The target is acyl carrier protein from the Bacillus cereus group: MMMGYNPMEVRKRTLEIIAELTEQEVENLDETSTLTDLGVDSLMALEIAVHLEREFDIFLSEEDLANIETIDDILDIYKGID

The starting design is an 83-residue minibinder: MSEALKEFQRKVAEAFEELKSFLRSEPGLSEEAQRRALIRLARERLSEAIERGGLTREDRRKIREQLKEQVEDVEELIEELFQ

Predicted structure:
């Protein structure tokens, strides 16, 4: 089965979801900031995880979620599949 | 419509009340296990809200607000149990 994803697409979708949840423009998000600094609370983080699971077939466990601070942390888990 | 939203919100509220009853009844659970149960419930309800038919975008926004409040309510219970 083909994997229909790449890290750039995962990053792009994550930023779009954050922008929607925090009511910001995606162009204004500093992707190097922590999720907390971007305005993402714990429930928003869970919603991001649900979207990524649905769209990219990536499951972020409760342990993963507790250890995620930045978008790069999410991508690192995703790269672990490769 | 508003009927689908009301039904979904009632089921969410019932699930969170059941979670609180469960947490109070399980004296051997660690704080970590309690938080995992909370996260798992919140995740399940979010997934259902995203995929459920009959809910508008605005309905899902209201559900997110409900979930935030109910998660905070359970977090307060967890803090009380561990002081």
């Amino acid at each position: 089965m083909m994997m229909g994803y790449n890290p750039m697409e995962v990053r792009k979708r994550t930023l779009e979801i954050i922008a929607e949840l925090t009511e910001q423009e995606v162009e204004n998000l500093d992707e190097t900031s922590t999720l907390t600094d971007l305005g993402v609370d714990s429930l928003m983080a869970l919603e991001i995880a649900v979207h990524l699971e649905r769209e990219f077939d990536i499951f972020l466990s409760e342990e993963d979620l507790a250890n995620i601070e930045t978008i790069d942390d999410i991508l690192d888990i995703y790269k672990g599949i490769d | 419509m508003s009927e689908a939203l009301k039904e979904f919100q009632r089921k969410v509220a019932e699930a969170f009340e059941e979670l609180k009853s469960f947490l109070r009844s399980e004296p051997g659970l660690s704080e970590e296990a309690q938080r995992r149960a909370l996260i798992r419930l919140a995740r399940e309800r979010l997934s259902e809200a995203i995929e459920r038919g009959g809910l508008t975008r605005e309905d899902r926004r209201k559900i997110r607000e409900q979930l935030k409040e109910q998660v905070e309510d359970v977090e307060e219970l967890i803090e009380e149990l561990f002081q």

The site is mostly helical. The target's L43, L46 and V50 form a hydrophobic strip, bordered by the acidic D41, E47, E53 and E62 and by H51 and R54. The binder meets this surface with its second and third helices. Both chains have a leucine at position 46, so note whose is meant. Every structure here, and every gain, loss or tie, is a computational estimate rather than a measurement. Each design is made from the running best and compared with it.

We begin with L46E/I50N, in the binder's second helix. The binder's L46 rests against the target's L43, L46 and E47, and its I50 against the target's V50, H51 and R54. The design ranks far lower than the start. No reliable bound arrangement emerges, probably because charged and polar groups are costly to strip of water and bury against a hydrophobic surface.

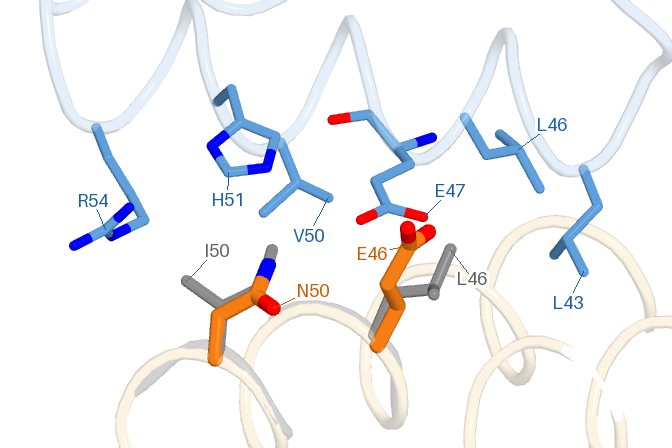
L46E/I50N is laid onto the earlier design's pose near target L43, L46, E47, V50, H51 and R54, with old side chains gray, new ones orange and target residues blue. The close-ups each come from a single predicted structure, whose polar contacts are dashed; the description keeps to bonds found in a majority of the models.

R40Q/R43F/I50R changes the same helix. Binder R40 only grazes the target's E62, whereas binder R43 forms a salt bridge with target E53, touches F59 and hydrogen-bonds to the backbone of L60. Binder I50 covers target V50. Predicted affinity decreases sharply. The complex is too uncertain to read contacts from, but losing a salt bridge and bringing a positive charge near the target's R54 could both contribute.

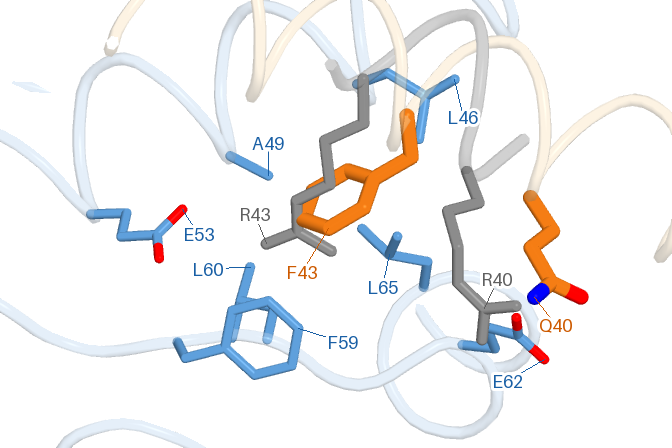
R43F and R40Q are shown with target residues including E53, F59, L60 and E62.

In the third helix, L67Y/K68R replaces a leucine that touches the target's L43 and a lysine that pairs with the target's D41. This design ranks lower, and the binder cannot be placed with confidence. Tyrosine may be too bulky here, although this comparison cannot separate the two mutations.

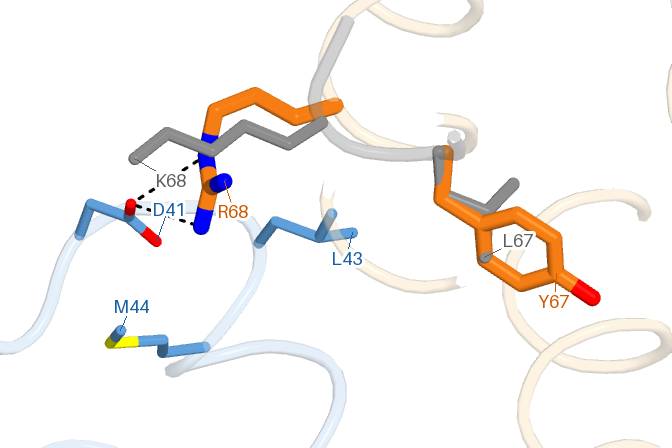
L67Y and K68R appear beside target D41, L43 and M44.

R43Q/E51I/R64W alters binder residues that form salt bridges with the target's E53, R54 and E47, respectively; R64 also leans on target L21. The combination is expected to reduce affinity greatly. There is no dependable model of the new contacts, but neutral side chains cannot keep these charge pairs, which plausibly help orient the helices.

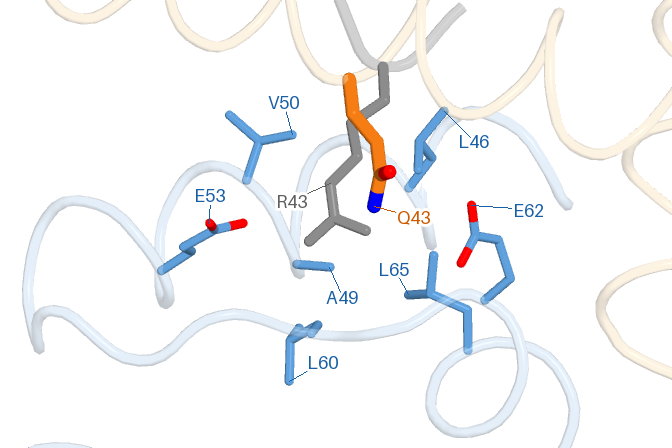
R43Q is drawn among target residues including L46, V50, E53 and L60.

Next is R35G/E51A/K68R, again made from the start. Binder R35, in the second helix, has no lasting contact with the target, while E51 pairs with target R54 and K68 with target D41. Predicted affinity increases, and all three mutations enter the running best. The new A51 hardly reaches R54, but R68 keeps the D41 salt bridge and also lies against target L43. Elsewhere, binder R57 gains contact with target E20. Arginine's longer reach and flat guanidinium group may let it serve an acid and a hydrophobic neighbour together, though its share of the gain is not isolated.

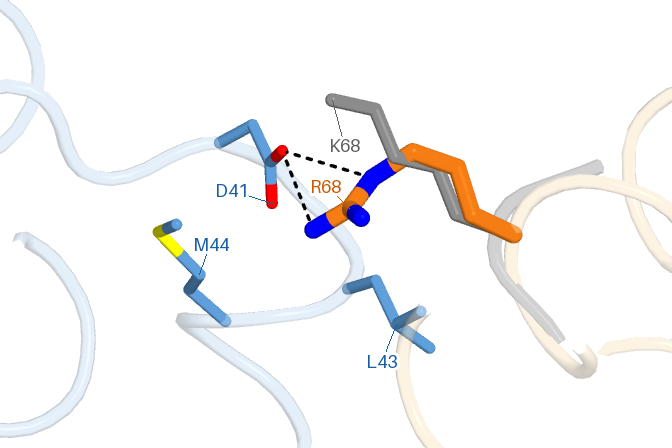
K68R is shown with target D41, L43 and M44.

R36H/I39F changes two second-helix residues: R36, which has no steady partner, and I39, which touches the target's L46 and E62. The design ranks higher and becomes the running best. H36 now hydrogen-bonds to target E62, and F39 keeps the isoleucine's contacts while extending to target L65. The aromatic ring probably covers this hydrophobic patch more fully, but either mutation could supply the benefit.

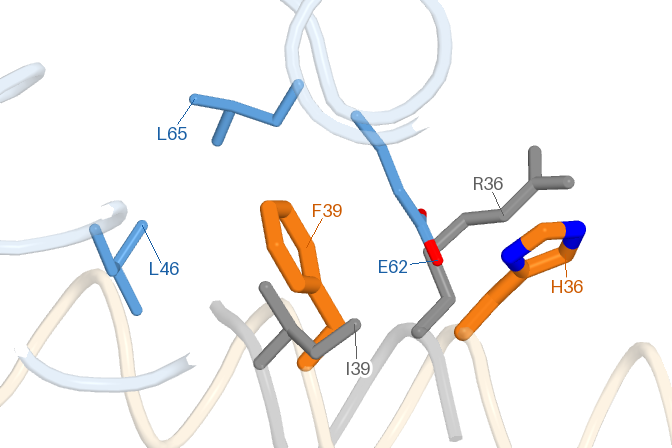
I39F and R36H are drawn with target L46, E62 and L65.

F39V/A51E/R68Y replaces that ring, the alanine near target R54, and the arginine that engages target D41 and L43. Predicted affinity decreases. V39 falls short of target L65, and Y68 keeps the L43 contact without the salt bridge. E51 pairs with R54 again, and binder S47 gains a hydrogen bond to the same residue, but these gains apparently do not cover the losses.

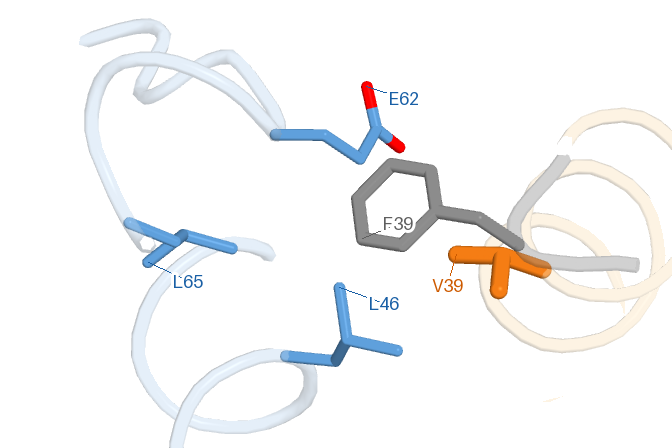
F39V appears next to target L46, E62 and L65.

In F39E/R57K/R64K, the old phenylalanine spans target L46, E62 and L65, and the two third-helix arginines pair with target E20 and E47, respectively. The result ranks far below the running best. E39 touches only E62, K57 has no stable contact, and binder R43 loses its contact with target L46, although K64 preserves the E47 salt bridge. A likely cost is exchanging hydrophobic cover for an acid placed beside another acid.

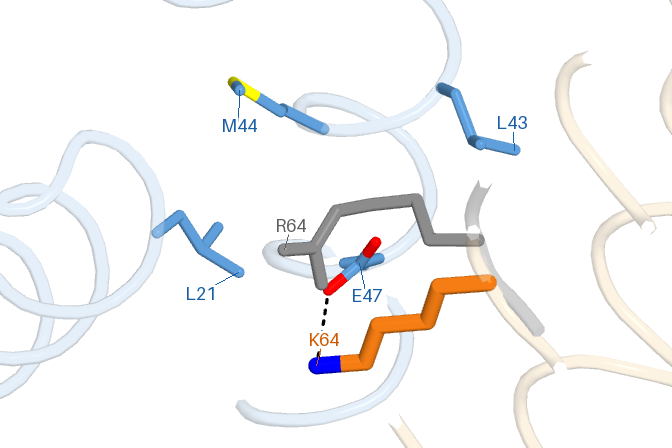
R64K is shown with target L21, L43, M44 and E47.

R43I/L46F acts on the middle of the interface. In the running best, binder R43 contacts target L46, E53, F59 and the L60 backbone, and binder L46 sits against target L46 and E47. The pair is expected to reduce affinity substantially. I43 retains only the leucine contact, and F46 lies against target E47 and V50. The binder shifts, and its R57 loses the salt bridge to target E20. The larger ring may displace the helix just as the charge pair that held it is removed.

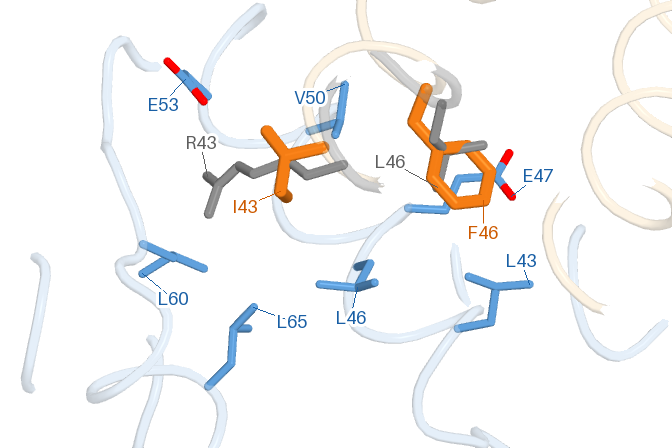
R43I and L46F are drawn among target residues including L43, L46, E47, V50 and E53.

F39L/R68N changes the binder's ring over target L46, E62 and L65, and its arginine at target D41 and L43. This design ranks lower. L39 reaches only E62, and N68 only L43. Leucine is hydrophobic but seems to lack the size or shape for this patch, while the short, neutral asparagine cannot form a salt bridge.

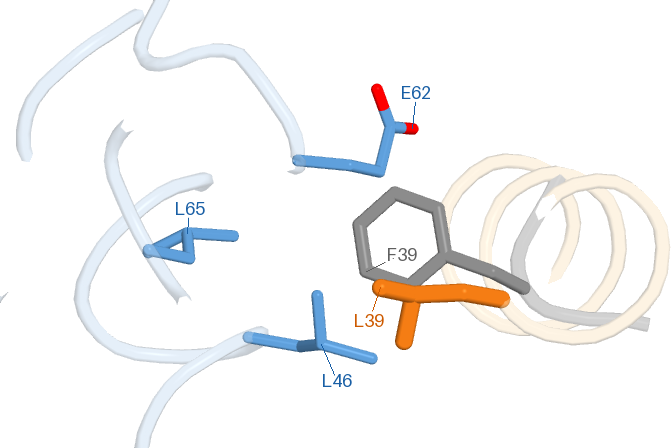
F39L is shown beside target L46, E62 and L65.

With I50V/R64Y, the outgoing isoleucine touches target E47, V50 and H51, and the outgoing arginine pairs with E47. Predicted affinity decreases. The binder's new valine still meets target V50 and H51, along with R54, but Y64 only brushes target L43 and E47. Since valine preserves much of the packing, the missing salt bridge may be the greater cost.

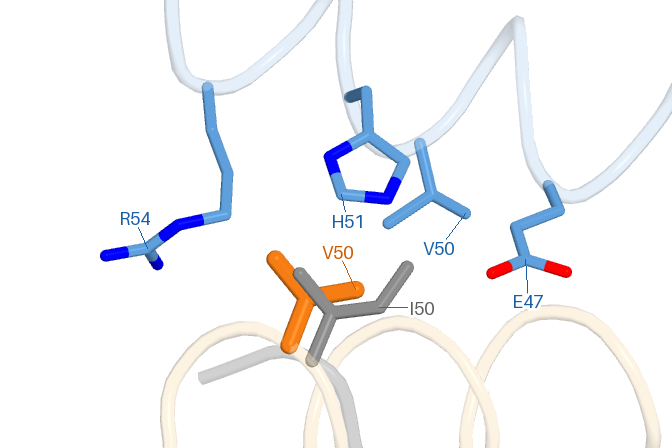
I50V appears with target E47, V50, H51 and R54.

I50K/R68K puts lysine in place of both the isoleucine over target V50 and the arginine at target D41 and L43. The design ranks much lower and yields no trustworthy complex. A lysine at binder position 50 would face a hydrophobic surface with the target's positive R54 nearby, which is probably unfavorable on both counts.

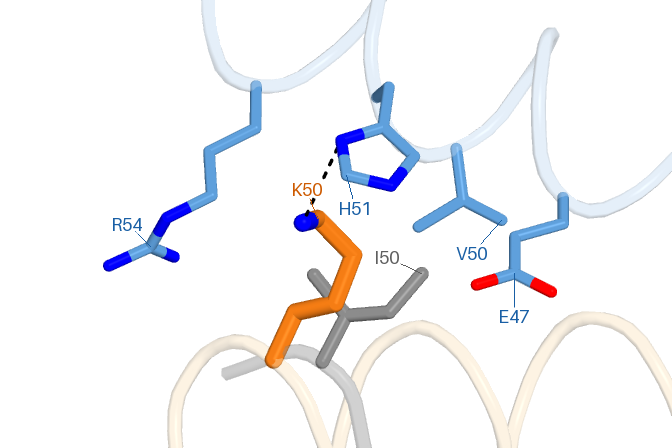
I50K is drawn near target E47, V50, H51 and R54.

A51L/R68K combines the same arginine replacement with a larger residue in place of the alanine that skims target R54. It is expected to reduce affinity. L51 makes fuller contact with R54, and K68 keeps the salt bridge to target D41 but loses target L43. This fits the idea that arginine offers more than charge at position 68, although the leucine could also carry a cost.

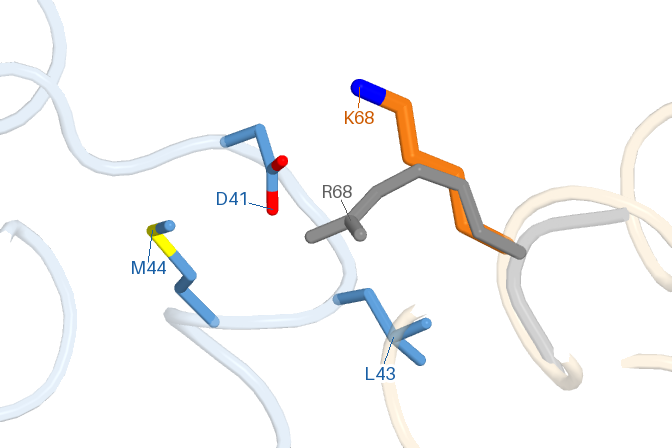
R68K is shown with target D41, L43 and M44.

L67N/R68Y changes adjacent binder residues at the target's L43, which L67 touches lightly and R68 contacts while pairing with target D41. Predicted affinity decreases steeply, and the binder's placement becomes uncertain. Y68 appeared earlier in a design with a milder loss, so a polar residue at 67 may add to the damage, perhaps by disturbing the binder's own helix packing.

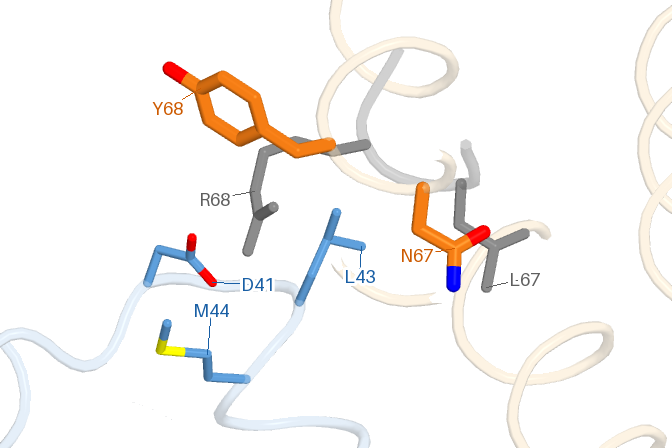
L67N and R68Y appear beside target D41, L43 and M44.

S21A/R43K changes a first-helix serine with no regular target contact, and the arginine that engages target L46, E53, F59 and L60. The design ranks about level with the running best, and neither mutation is kept. K43 holds the E53 salt bridge and the leucine contact while giving up F59 and the backbone hydrogen bond. This suggests that the latter two interactions are dispensable.

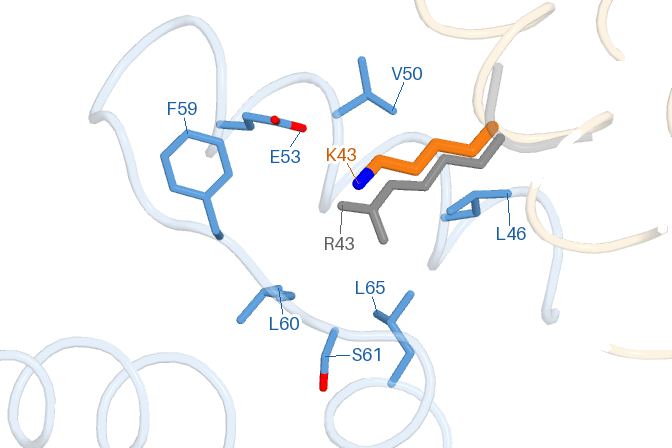
R43K is drawn with target residues including L46, E53, F59 and L60.

R43K/I50S/R61E repeats that substitution opposite target E53, and also replaces the isoleucine over target V50 and a third-helix arginine in marginal contact with target E23. It ranks far lower. This time K43 touches target L46 without bridging to E53. S50 trades the isoleucine's packing for a hydrogen bond to target R54, and E61 has no steady partner, though binder R64 adds packing against target E47. Lost hydrophobic cover and the missing salt bridge are plausible causes, and E61 may also be repelled by E23.

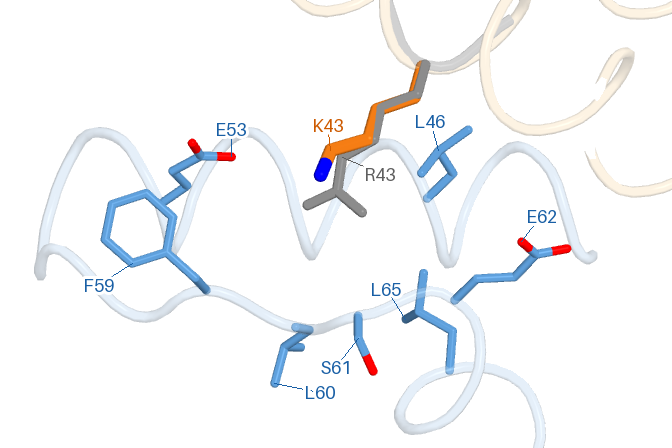
R43K is shown among target residues including L46, E53, F59, L60 and E62.

R43Q/I50L again changes the binder's partners for target E53 and V50. A large reduction in affinity is expected. Q43 keeps only the contact with target L46, whereas L50 lies against target V50, H51 and R54 and makes a backbone hydrogen bond to R54. Because the leucine remains well engaged, the loss of charge at 43 is the likelier explanation.

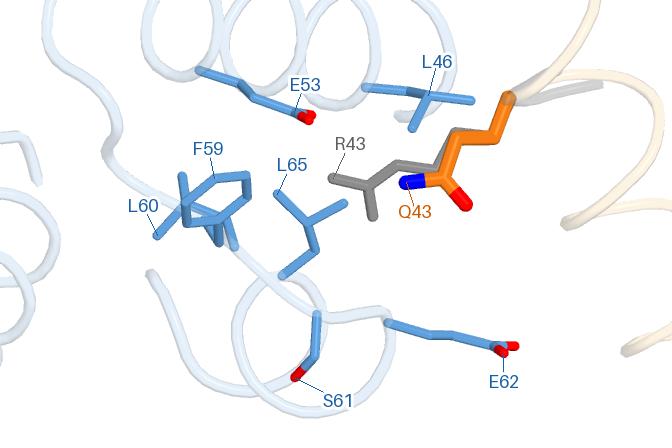
R43Q appears with target residues including L46, E53, F59 and L60.

R43K/A49M replaces the arginine paired with target E53 and a second-helix alanine that has no persistent target contact. The design ranks far higher and becomes the running best. K43 keeps the E53 salt bridge and touches target L46, while M49 just grazes target E47. Since R43K made little difference alongside S21A, the methionine or its combination with lysine is the likely source of the gain. Its light contact does not explain so large an effect.

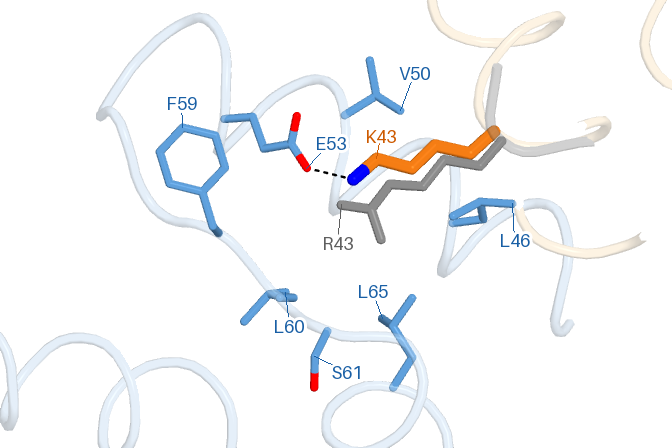
R43K is drawn beside target residues including L46, V50, E53 and F59.

The best design overall carries R35G/R36H/I39F/R43K/A49M/E51A/K68R, ranks far higher than the start, and has a confidently predicted interface: MSEALKEFQRKVAEAFEELKSFLRSEPGLSEEAQGHALFRLAKERLSEMIARGGLTREDRRKIREQLREQVEDVEELIEELFQ

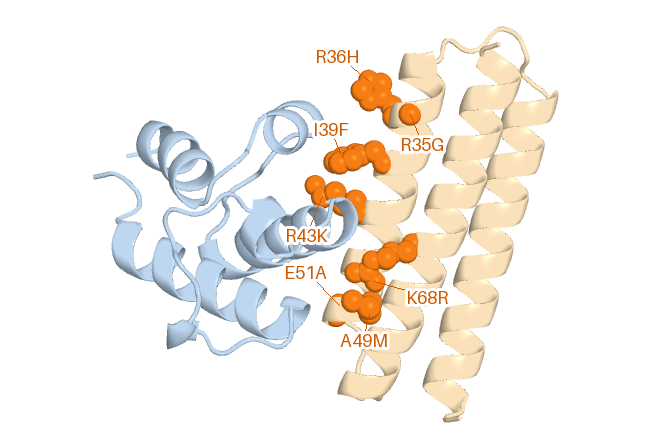
The whole final complex is shown with the target pale blue, the binder pale orange and the side chains that differ from the start as orange spheres.

Against this target, the predictions favor a hydrophobic core ringed by positive charge. On the binder, the core is phenylalanine at 39, reaching target L46 and L65; leucine at 46, over target L43 and L46; isoleucine at 50, against target V50 and H51; and leucine at 67, beside target L43. Around it, they favor lysine or arginine at 43 for target E53, a basic residue at 64 for target E47, and arginine at 68 for both target D41 and L43. In the final model, binder H36 hydrogen-bonds to target E62 and binder R61 pairs with target E23. Methionine at binder position 49 is favored for reasons the contacts leave open, and a salt bridge from position 51 appears unnecessary.

The predictions disfavor designs with polar or charged residues in the core, smaller side chains at 39, an aromatic ring at 46 or 67, or neutral residues at 43, 64 or 68. All these mutations were made in combinations, so each single-position preference remains an inference.